Scientist: An arginine sits among hydrophobic residues on a strand of our target, bacterial citrate lyase subunit beta.

The target sequence is MKTLNKHRMRRSMLFVPGANAAMVSNAFIYQADALMFDLEDSVILREKDAARRLVYHALQHPLYQEVETIVRVNALDSAYGLADLQAVVRGGADIVRLPKTDTAQDVVDMERENRRH

The starting minibinder is MTLDEILFQGDIFVKVSMEESPDSESLKLEFDNKNGNEVVVTVDIRGKTEEEVTRALRKAIVEGYSEQ

Structure prediction before any mutation:
Amino acid sequence: MKTLNKHRMRRSMLFVPGANAAMVSNAFIYQADALMFDLEDSVILREKDAARRLVYHALQHPLYQEVETIVRVNALDSAYGLADLQAVVRGGADIVRLPKTDTAQDVVDMERENRRH
Amino acid sequence: MTLDEILFQGDIFVKVSMEESPDSESLKLEFDNKNGNEVVVTVDIRGKTEEEVTRALRKAIVEGYSEQ
Repeated sequence: MKTLNKHRMRRSMLFVPGANAAMVSNAFIYQADALMFDLEDSVILREKDAARRLVYHALQHPLYQEVETIVRVNALDSAYGLADLQAVVRGGADIVRLPKTDTAQDVVDMERENRRH
Repeated sequence: MTLDEILFQGDIFVKVSMEESPDSESLKLEFDNKNGNEVVVTVDIRGKTEEEVTRALRKAIVEGYSEQ
């Protein structure tokens, strides 16, 4: 049974682009305190489904059960977000990272427009 | 407050687990709210469409994040 500790001090975290099959398959070799697999910003749209499947497969490997695993999923309301979350949960990742929005400029533009009226 | 507005401030790290029984299938979410206090929310997903699950998840995260 895998013991999870959300408050564990992480001295090292390896960032792994989810579409990089070589890194996804070999990340456990680096002996980092945590592995962060990315399905979001480092993965182009065409590769998002493939990256999801690669990370799902990797998470089930016994050696990944011995390291803390974090997966950054696509936004929940995107075409990919729920499928990503389901794969991460079924794959046994410890933590899901919900991505920040990139709408900071849109918010500023809305404030500017409101002020002009 | 919407989930997009919360996530504008940064990523949220959520510990997620599946809770299953013959009569239920739920996602348990554990994360820190806006004040740094840990909250736990549970979302029933049995028999729901993807859209219904997504809507329920977004609502639960917003409500949990906004506590205290």

How do they meet?

Colleague: The binder's first strand pairs with the target strand carrying that arginine, Arg97, while its helices rest on nearby loops and a helix. All structures and outcomes here are computed, and none has been confirmed by experiment.

Scientist: The first trial is p.Phe8Ala, in the binder's first helix, where the phenylalanine lies against target Thr103.

Colleague: It is expected to help and becomes the incumbent. Alanine only grazes target Lys100, Thr101 and Thr103, and binder Met18 leaves target Val89. Perhaps the ring crowds this spot.

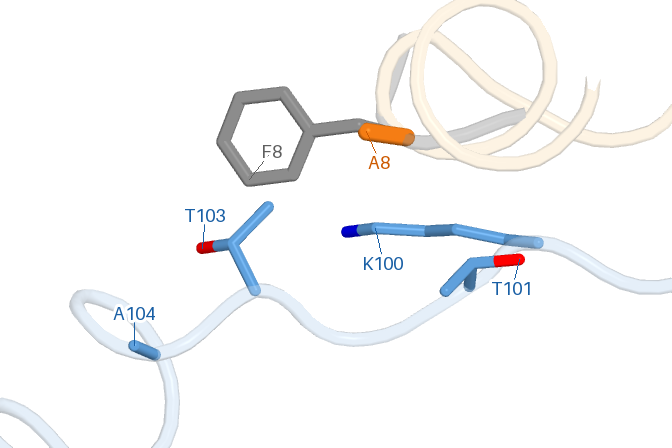
Binder p.Phe8Ala, with the old side chain gray, the new one orange, and target Lys100, Thr101 and Thr103 blue. Each close-up shows one of several predicted models, with close polar atoms joined by dashes; only those that persist from model to model count as bonds in the text.

Scientist: On the first strand, binder Phe13 touches target Ile70, Ile95 and Arg97. What about p.Phe13Trp?

Colleague: Computed binding hardly moves, so phenylalanine stays. Tryptophan keeps those partners and reaches target Lys6, but losses elsewhere, including binder Leu7's backbone hydrogen bond, may offset that.

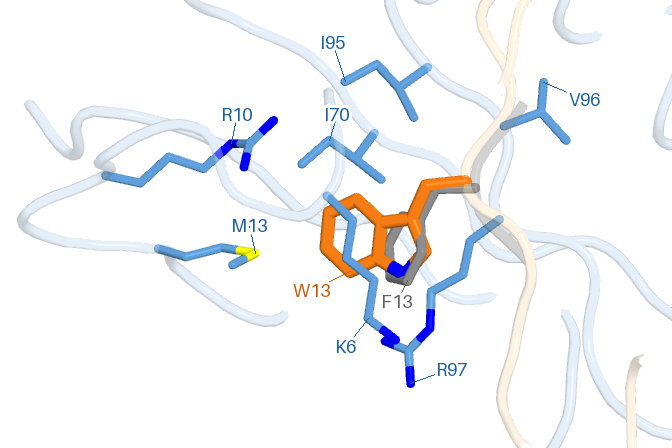
Binder p.Phe13Trp beside target Lys6, Ile70, Ile95 and Arg97.

Scientist: And p.Phe13Asp, replacing that same ring?

Colleague: The modelled interaction gets stronger, and Asp13 joins Ala8 in the incumbent. Aspartate touches target Ile95 and forms a salt bridge with Arg97, while binder Asp11 switches its bridge from Arg97 to target Arg72. Giving each arginine an acid probably outweighs the lost packing.

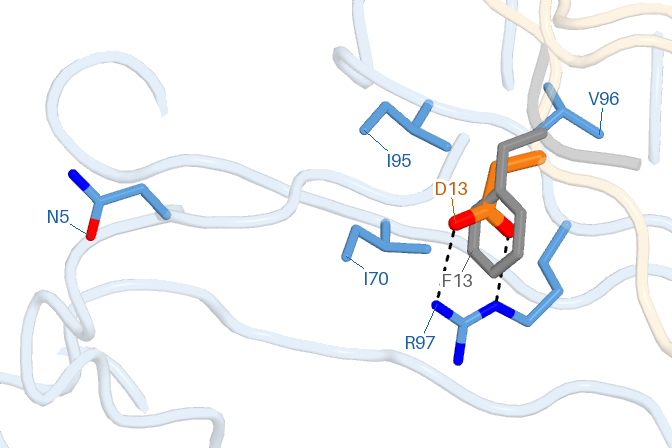
Binder p.Phe13Asp beside target Ile70, Ile95 and Arg97.

Scientist: Next is p.Asp13Gly/p.Lys15His/p.Leu57Pro. Binder Asp13 holds that bridge, Lys15 skims target Asp94 and Ile95, and Leu57, in the second helix, skims target Leu76, Leu82 and Leu85.

Colleague: The calculation strongly disfavors the set, and finds no reliable placement for the binder. Glycine removes the charge and loosens strands, and proline disrupts helices, but the blame can't be divided.

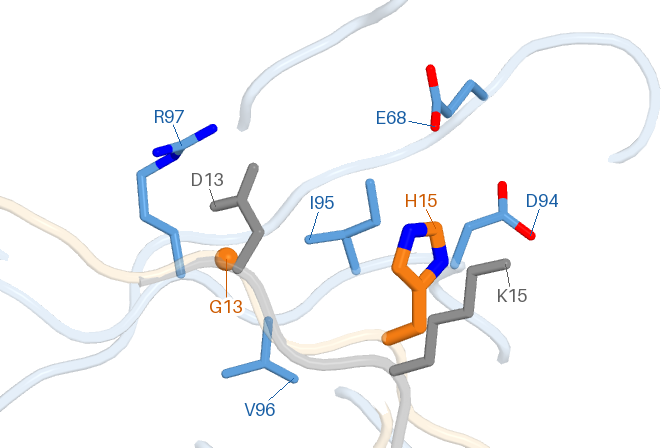
Binder p.Asp13Gly/p.Lys15His near target Asp94, Ile95 and Arg97.

Scientist: In the first helix, binder Leu7 rests on target Leu98 and shares a backbone hydrogen bond with Thr101. What does p.Leu7Tyr do?

Colleague: Computed binding goes down sharply. Tyrosine touches target Leu98 and Thr101, but the backbone bond is gone, suggesting that the larger ring keeps the helix from seating closely.

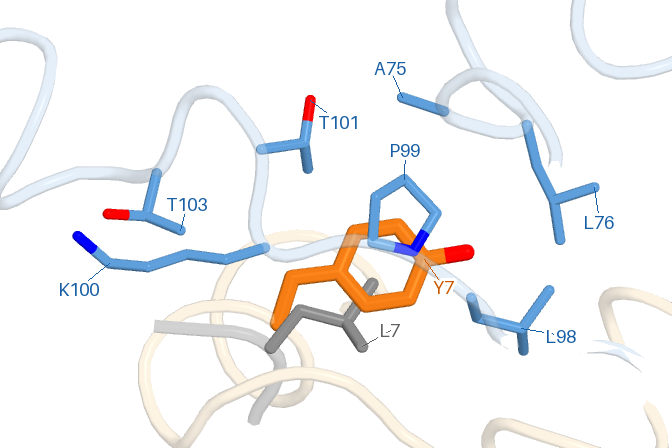
Binder p.Leu7Tyr among target Leu76, Leu98 and Thr101.

Scientist: In that helix, binder Glu5 has no lasting target contact. How does p.Glu5Pro fare?

Colleague: It is expected to hurt badly. Proline has no lasting partner either, so contacts don't explain it. Lacking a backbone amide hydrogen, it may distort the helix carrying Leu7.

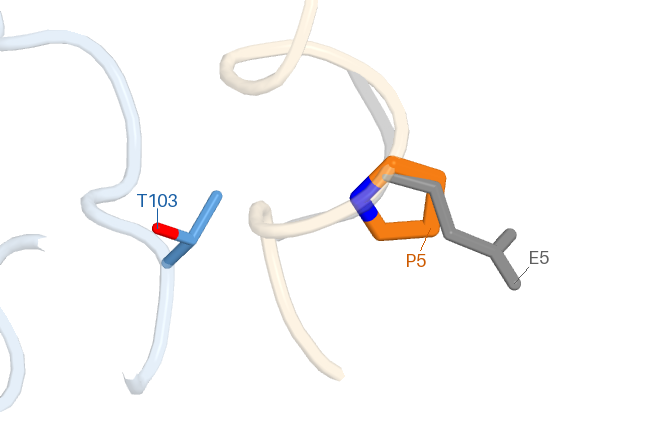
Binder p.Glu5Pro with target Thr103.

Scientist: Back at the leucine touching target Leu98 and Thr101, what about p.Leu7Ile?

Colleague: That is expected to be a much weaker binder. Isoleucine meets target Pro99 and Lys100 instead, without the backbone bond. It is just as large and hydrophobic, so its branching near the backbone probably fits poorly.

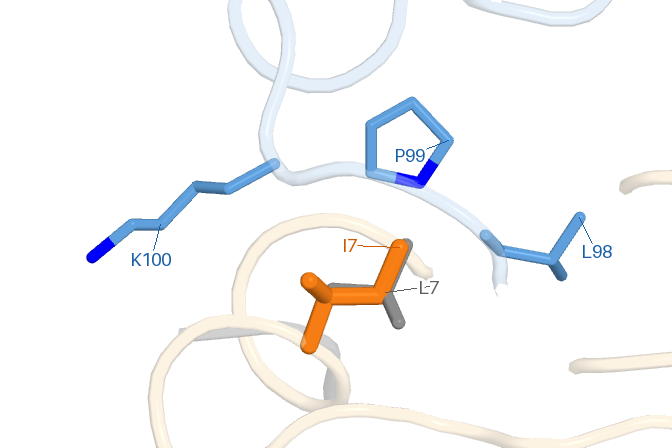
Binder p.Leu7Ile near target Leu98, Pro99 and Lys100, with the old binder overlaid on the new pose.

Scientist: Now p.Glu5Asn/p.Asp13Trp/p.Val14Ile. Binder Glu5 lacks a steady partner, Asp13 bridges to target Arg97, and Val14 pairs backbones with target Val96 while touching Leu98.

Colleague: The modelled interaction gets weaker. Asparagine remains unengaged, isoleucine keeps valine's contacts, and tryptophan covers target Met13, Ile70, Ile95 and Arg97. Binder Asp11 returns from target Arg72 to Arg97 and loses its hydrogen bond to Lys100. Removing an acid is a plausible cause, though not isolated here.

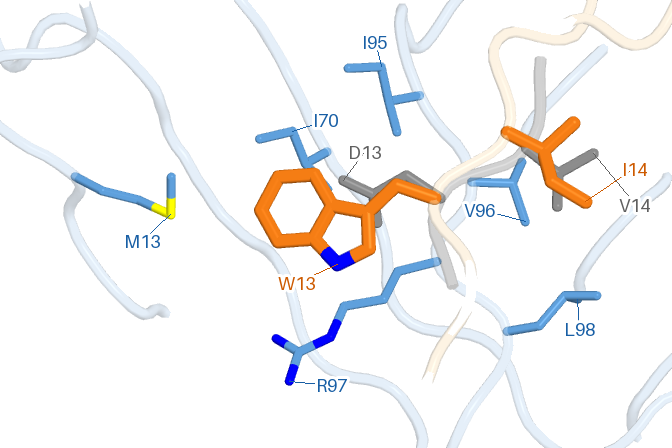
Binder p.Asp13Trp/p.Val14Ile against target Met13, Ile70, Arg97 and Leu98.

Scientist: Further along the strand, binder Val16 nestles against target Leu85, Val89 and Val96. What of p.Val16Thr?

Colleague: The calculation has no real preference, and valine stays. Threonine retains target Val89 and Val96, probably because its shape resembles valine's. Binder Met18 gains target Arg90, while Asp11 loses its bridge.

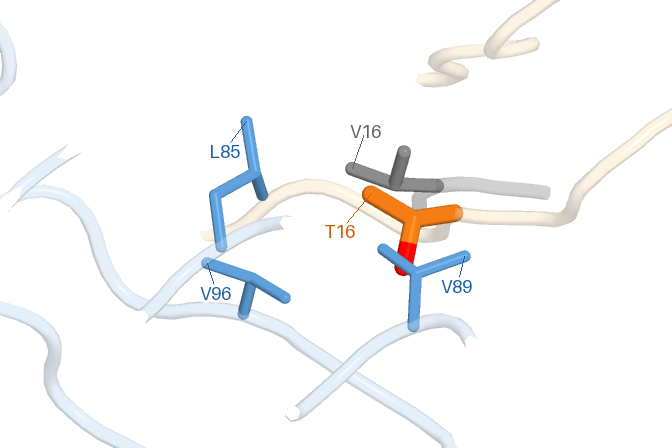
Binder p.Val16Thr facing target Leu85, Val89 and Val96.

Scientist: What happens with p.Leu7Asp, where leucine meets target Leu98 and Thr101?

Colleague: The modelled interaction gets far weaker. The binder shifts, aspartate finds no stable partner, and binder Ile61 now touches target Leu98. Burying a charge against that hydrophobic side chain is probably too costly.

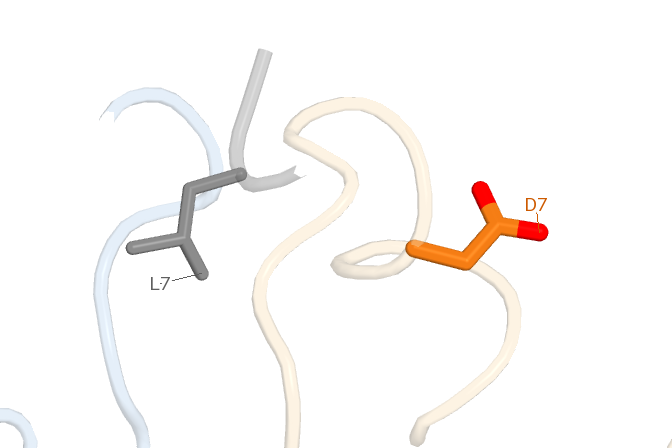
Binder p.Leu7Asp, with the old binder overlaid on the new pose and no target residue close enough to draw.

Scientist: And p.Leu7Glu, replacing the same leucine?

Colleague: It too is heavily disfavored by the calculation. The pose shifts again and glutamate holds no contact, so extra reach apparently can't replace leucine's fit.

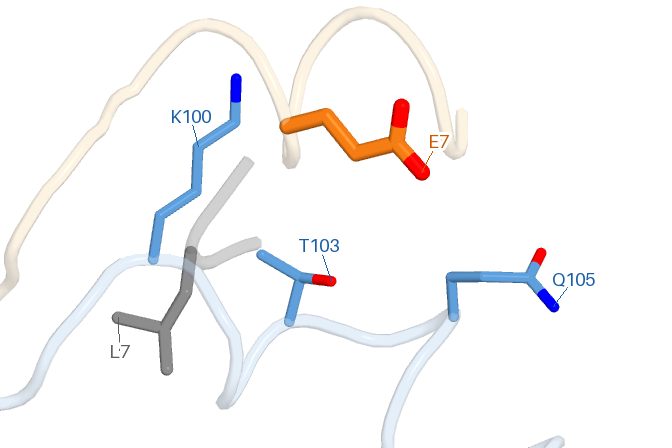
Binder p.Leu7Glu with target Lys100, Thr103 and Gln105, the old binder overlaid on the new pose.

Scientist: In the second helix, binder Val53 leans on target Leu82. What does p.Val53Met give?

Colleague: Computed binding stays level, and the incumbent stands. Methionine touches the same leucine, and its extra length finds no new partner.

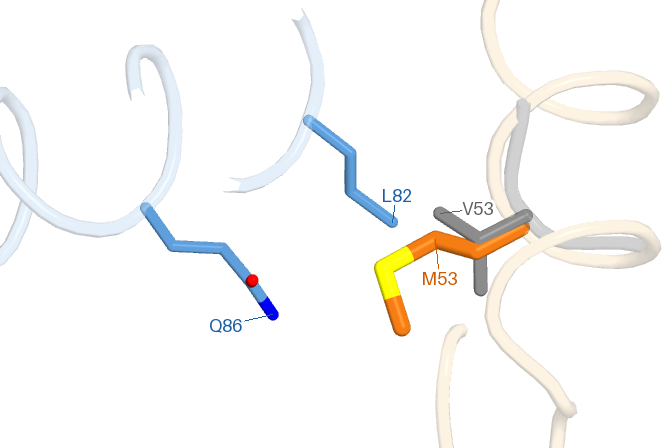
Binder p.Val53Met near target Leu82 and Gln86.

Scientist: Consider p.Asp11Glu/p.Ile12Leu/p.Glu25Leu. Binder Asp11, in a loop, bridges to target Arg72, touches Arg97 and Pro99, and hydrogen-bonds to Lys100's backbone. Binder Ile12 pairs backbones with target Leu98, and Glu25, on the binder's second strand, has no steady partner.

Colleague: Computed binding goes up, and all three enter the incumbent. Glu11 gives up the Lys100 bond but bridges to both target Arg72 and Arg97. Leu12 keeps the pairing and adds packing against Leu98, Leu25 stays unengaged, and binder Thr54 gains target Asp77. Longer reach and closer packing may both contribute, but no single mutation can take the credit.

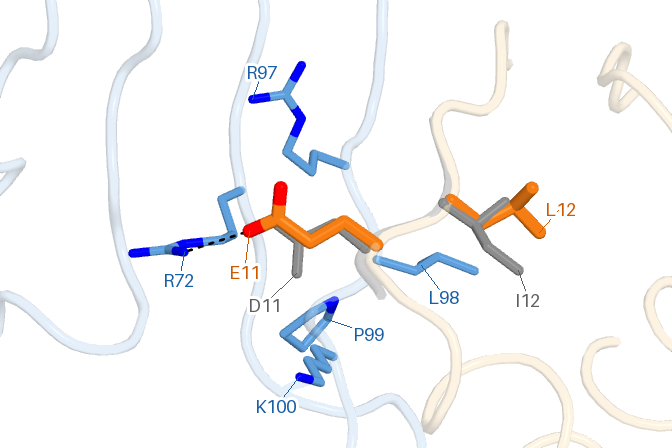
Binder p.Asp11Glu/p.Ile12Leu with target Arg72, Arg97, Leu98 and Pro99.

Scientist: Binder Thr54, in the second helix, now touches target Leu76 and Asp77. How about p.Thr54Phe?

Colleague: It is expected to hurt. The ring keeps both and adds target Leu82, but binder Glu50 and Val53 lose that leucine, and binder Val16 loses target Leu85. Its bulk seems to displace its neighbors.

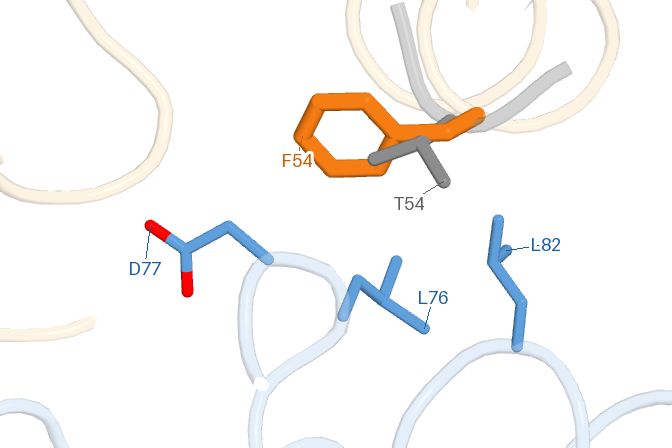
Binder p.Thr54Phe against target Leu76, Asp77 and Leu82.

Scientist: Binder Lys15, on the first strand, just brushes target Asp94. What follows from p.Lys15Arg?

Colleague: The modelled interaction is about as strong, so lysine stays. Arginine bridges to target Glu68 and touches Ile95, but that bridge may barely repay the cost of shedding water.

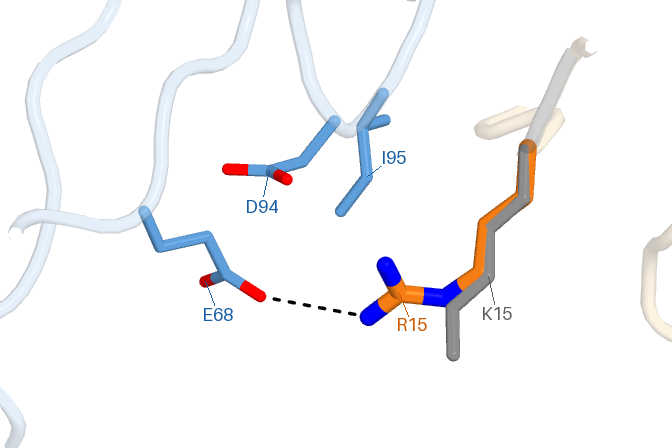
Binder p.Lys15Arg near target Glu68, Asp94 and Ile95.

Scientist: And p.Val53Leu, at the valine resting on target Leu82?

Colleague: It is expected neither to help nor to hurt, and isn't kept. Leucine holds that contact, while binder Thr54 loses target Leu76. As with methionine, a somewhat larger hydrophobic residue seems merely tolerated.

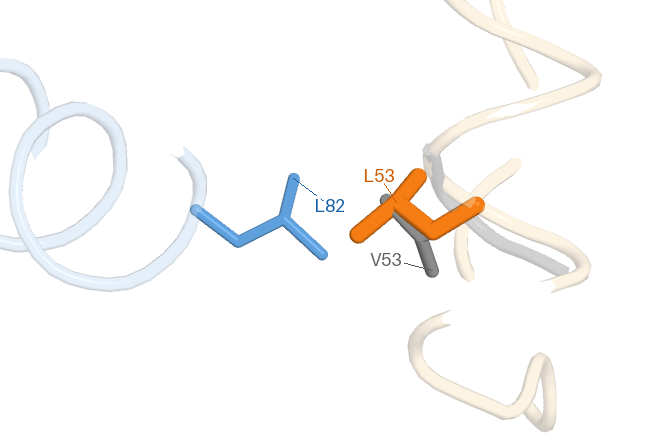
Binder p.Val53Leu beside target Leu82.

Scientist: Take p.Leu7Gln/p.Val14Phe/p.Leu57Trp. Binder Leu7 and Val14 touch target Leu98 and bond to the backbones of Thr101 and Val96, respectively, while binder Leu57 grazes target Leu76, Leu82 and Leu85.

Colleague: This is expected to be a far weaker binder. Both backbone bonds survive. Glutamine touches target Ala75 and Thr101 and hydrogen-bonds to Leu76's backbone, phenylalanine touches Leu98, and tryptophan reaches Leu85 and Val89. However, binder positions 7 and 12 stop packing against target Leu98, binder Val16 loses Leu85, and binder Val53 loses Leu82, which may outweigh those gains.

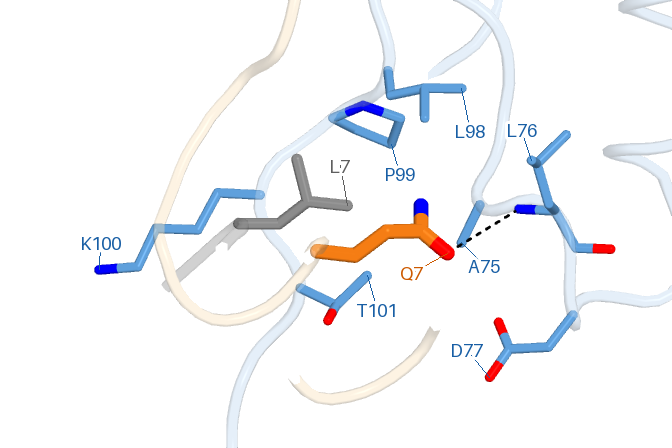
Binder p.Leu7Gln among target Ala75, Leu76, Leu98 and Thr101.

Scientist: What about p.Val14Phe alone, at the valine meeting target Val96 and Leu98?

Colleague: Computed binding is essentially unchanged, so valine stays. The ring preserves the backbone pairing and lies against target Leu85, Val96 and Leu98. The preceding loss therefore probably involves Gln7, Trp57 or the combination.

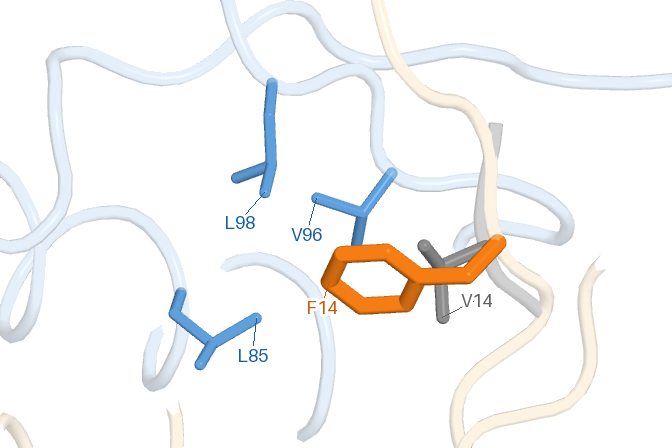
Binder p.Val14Phe against target Leu85, Val96 and Leu98.

Scientist: Which design comes out best overall?

Colleague: The one carrying p.Phe8Ala/p.Asp11Glu/p.Ile12Leu/p.Phe13Asp/p.Glu25Leu. It is expected to be a far stronger binder than the start, and its interface is predicted with confidence.

Its sequence is MTLDEILAQGELDVKVSMEESPDSLSLKLEFDNKNGNEVVVTVDIRGKTEEEVTRALRKAIVEGYSEQ

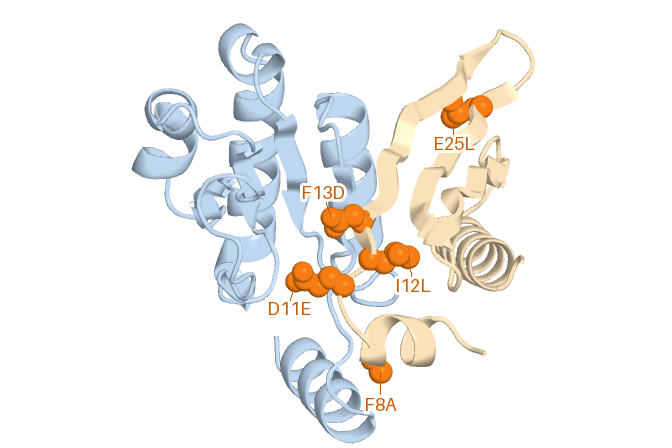
The final complex, with the target pale blue, the binder pale orange and side chains changed from the start as orange spheres.

Scientist: So what does this target want from a binder?

Colleague: The predictions favor a strand whose positions 12 and 14 pair backbones with target Leu98 and Val96, with acids at 11 and 13 facing target Arg72 and Arg97. Binder Asp13 has support on its own, whereas Glu11 and Leu12 are supported only together with Leu25. In the first helix, they favor a small residue at 8 and leucine at 7, against target Leu98.

Binder positions 14, 16 and 53 cover the target's hydrophobic surface and accept some variation without predicted gain. Binder Thr54 touches target Leu76 and Asp77, and binder Arg58 bridges to that aspartate. The predictions disfavor charged, aromatic or beta-branched replacements for Leu7, a bulky ring at 54, and proline in the first helix, probably in the second too.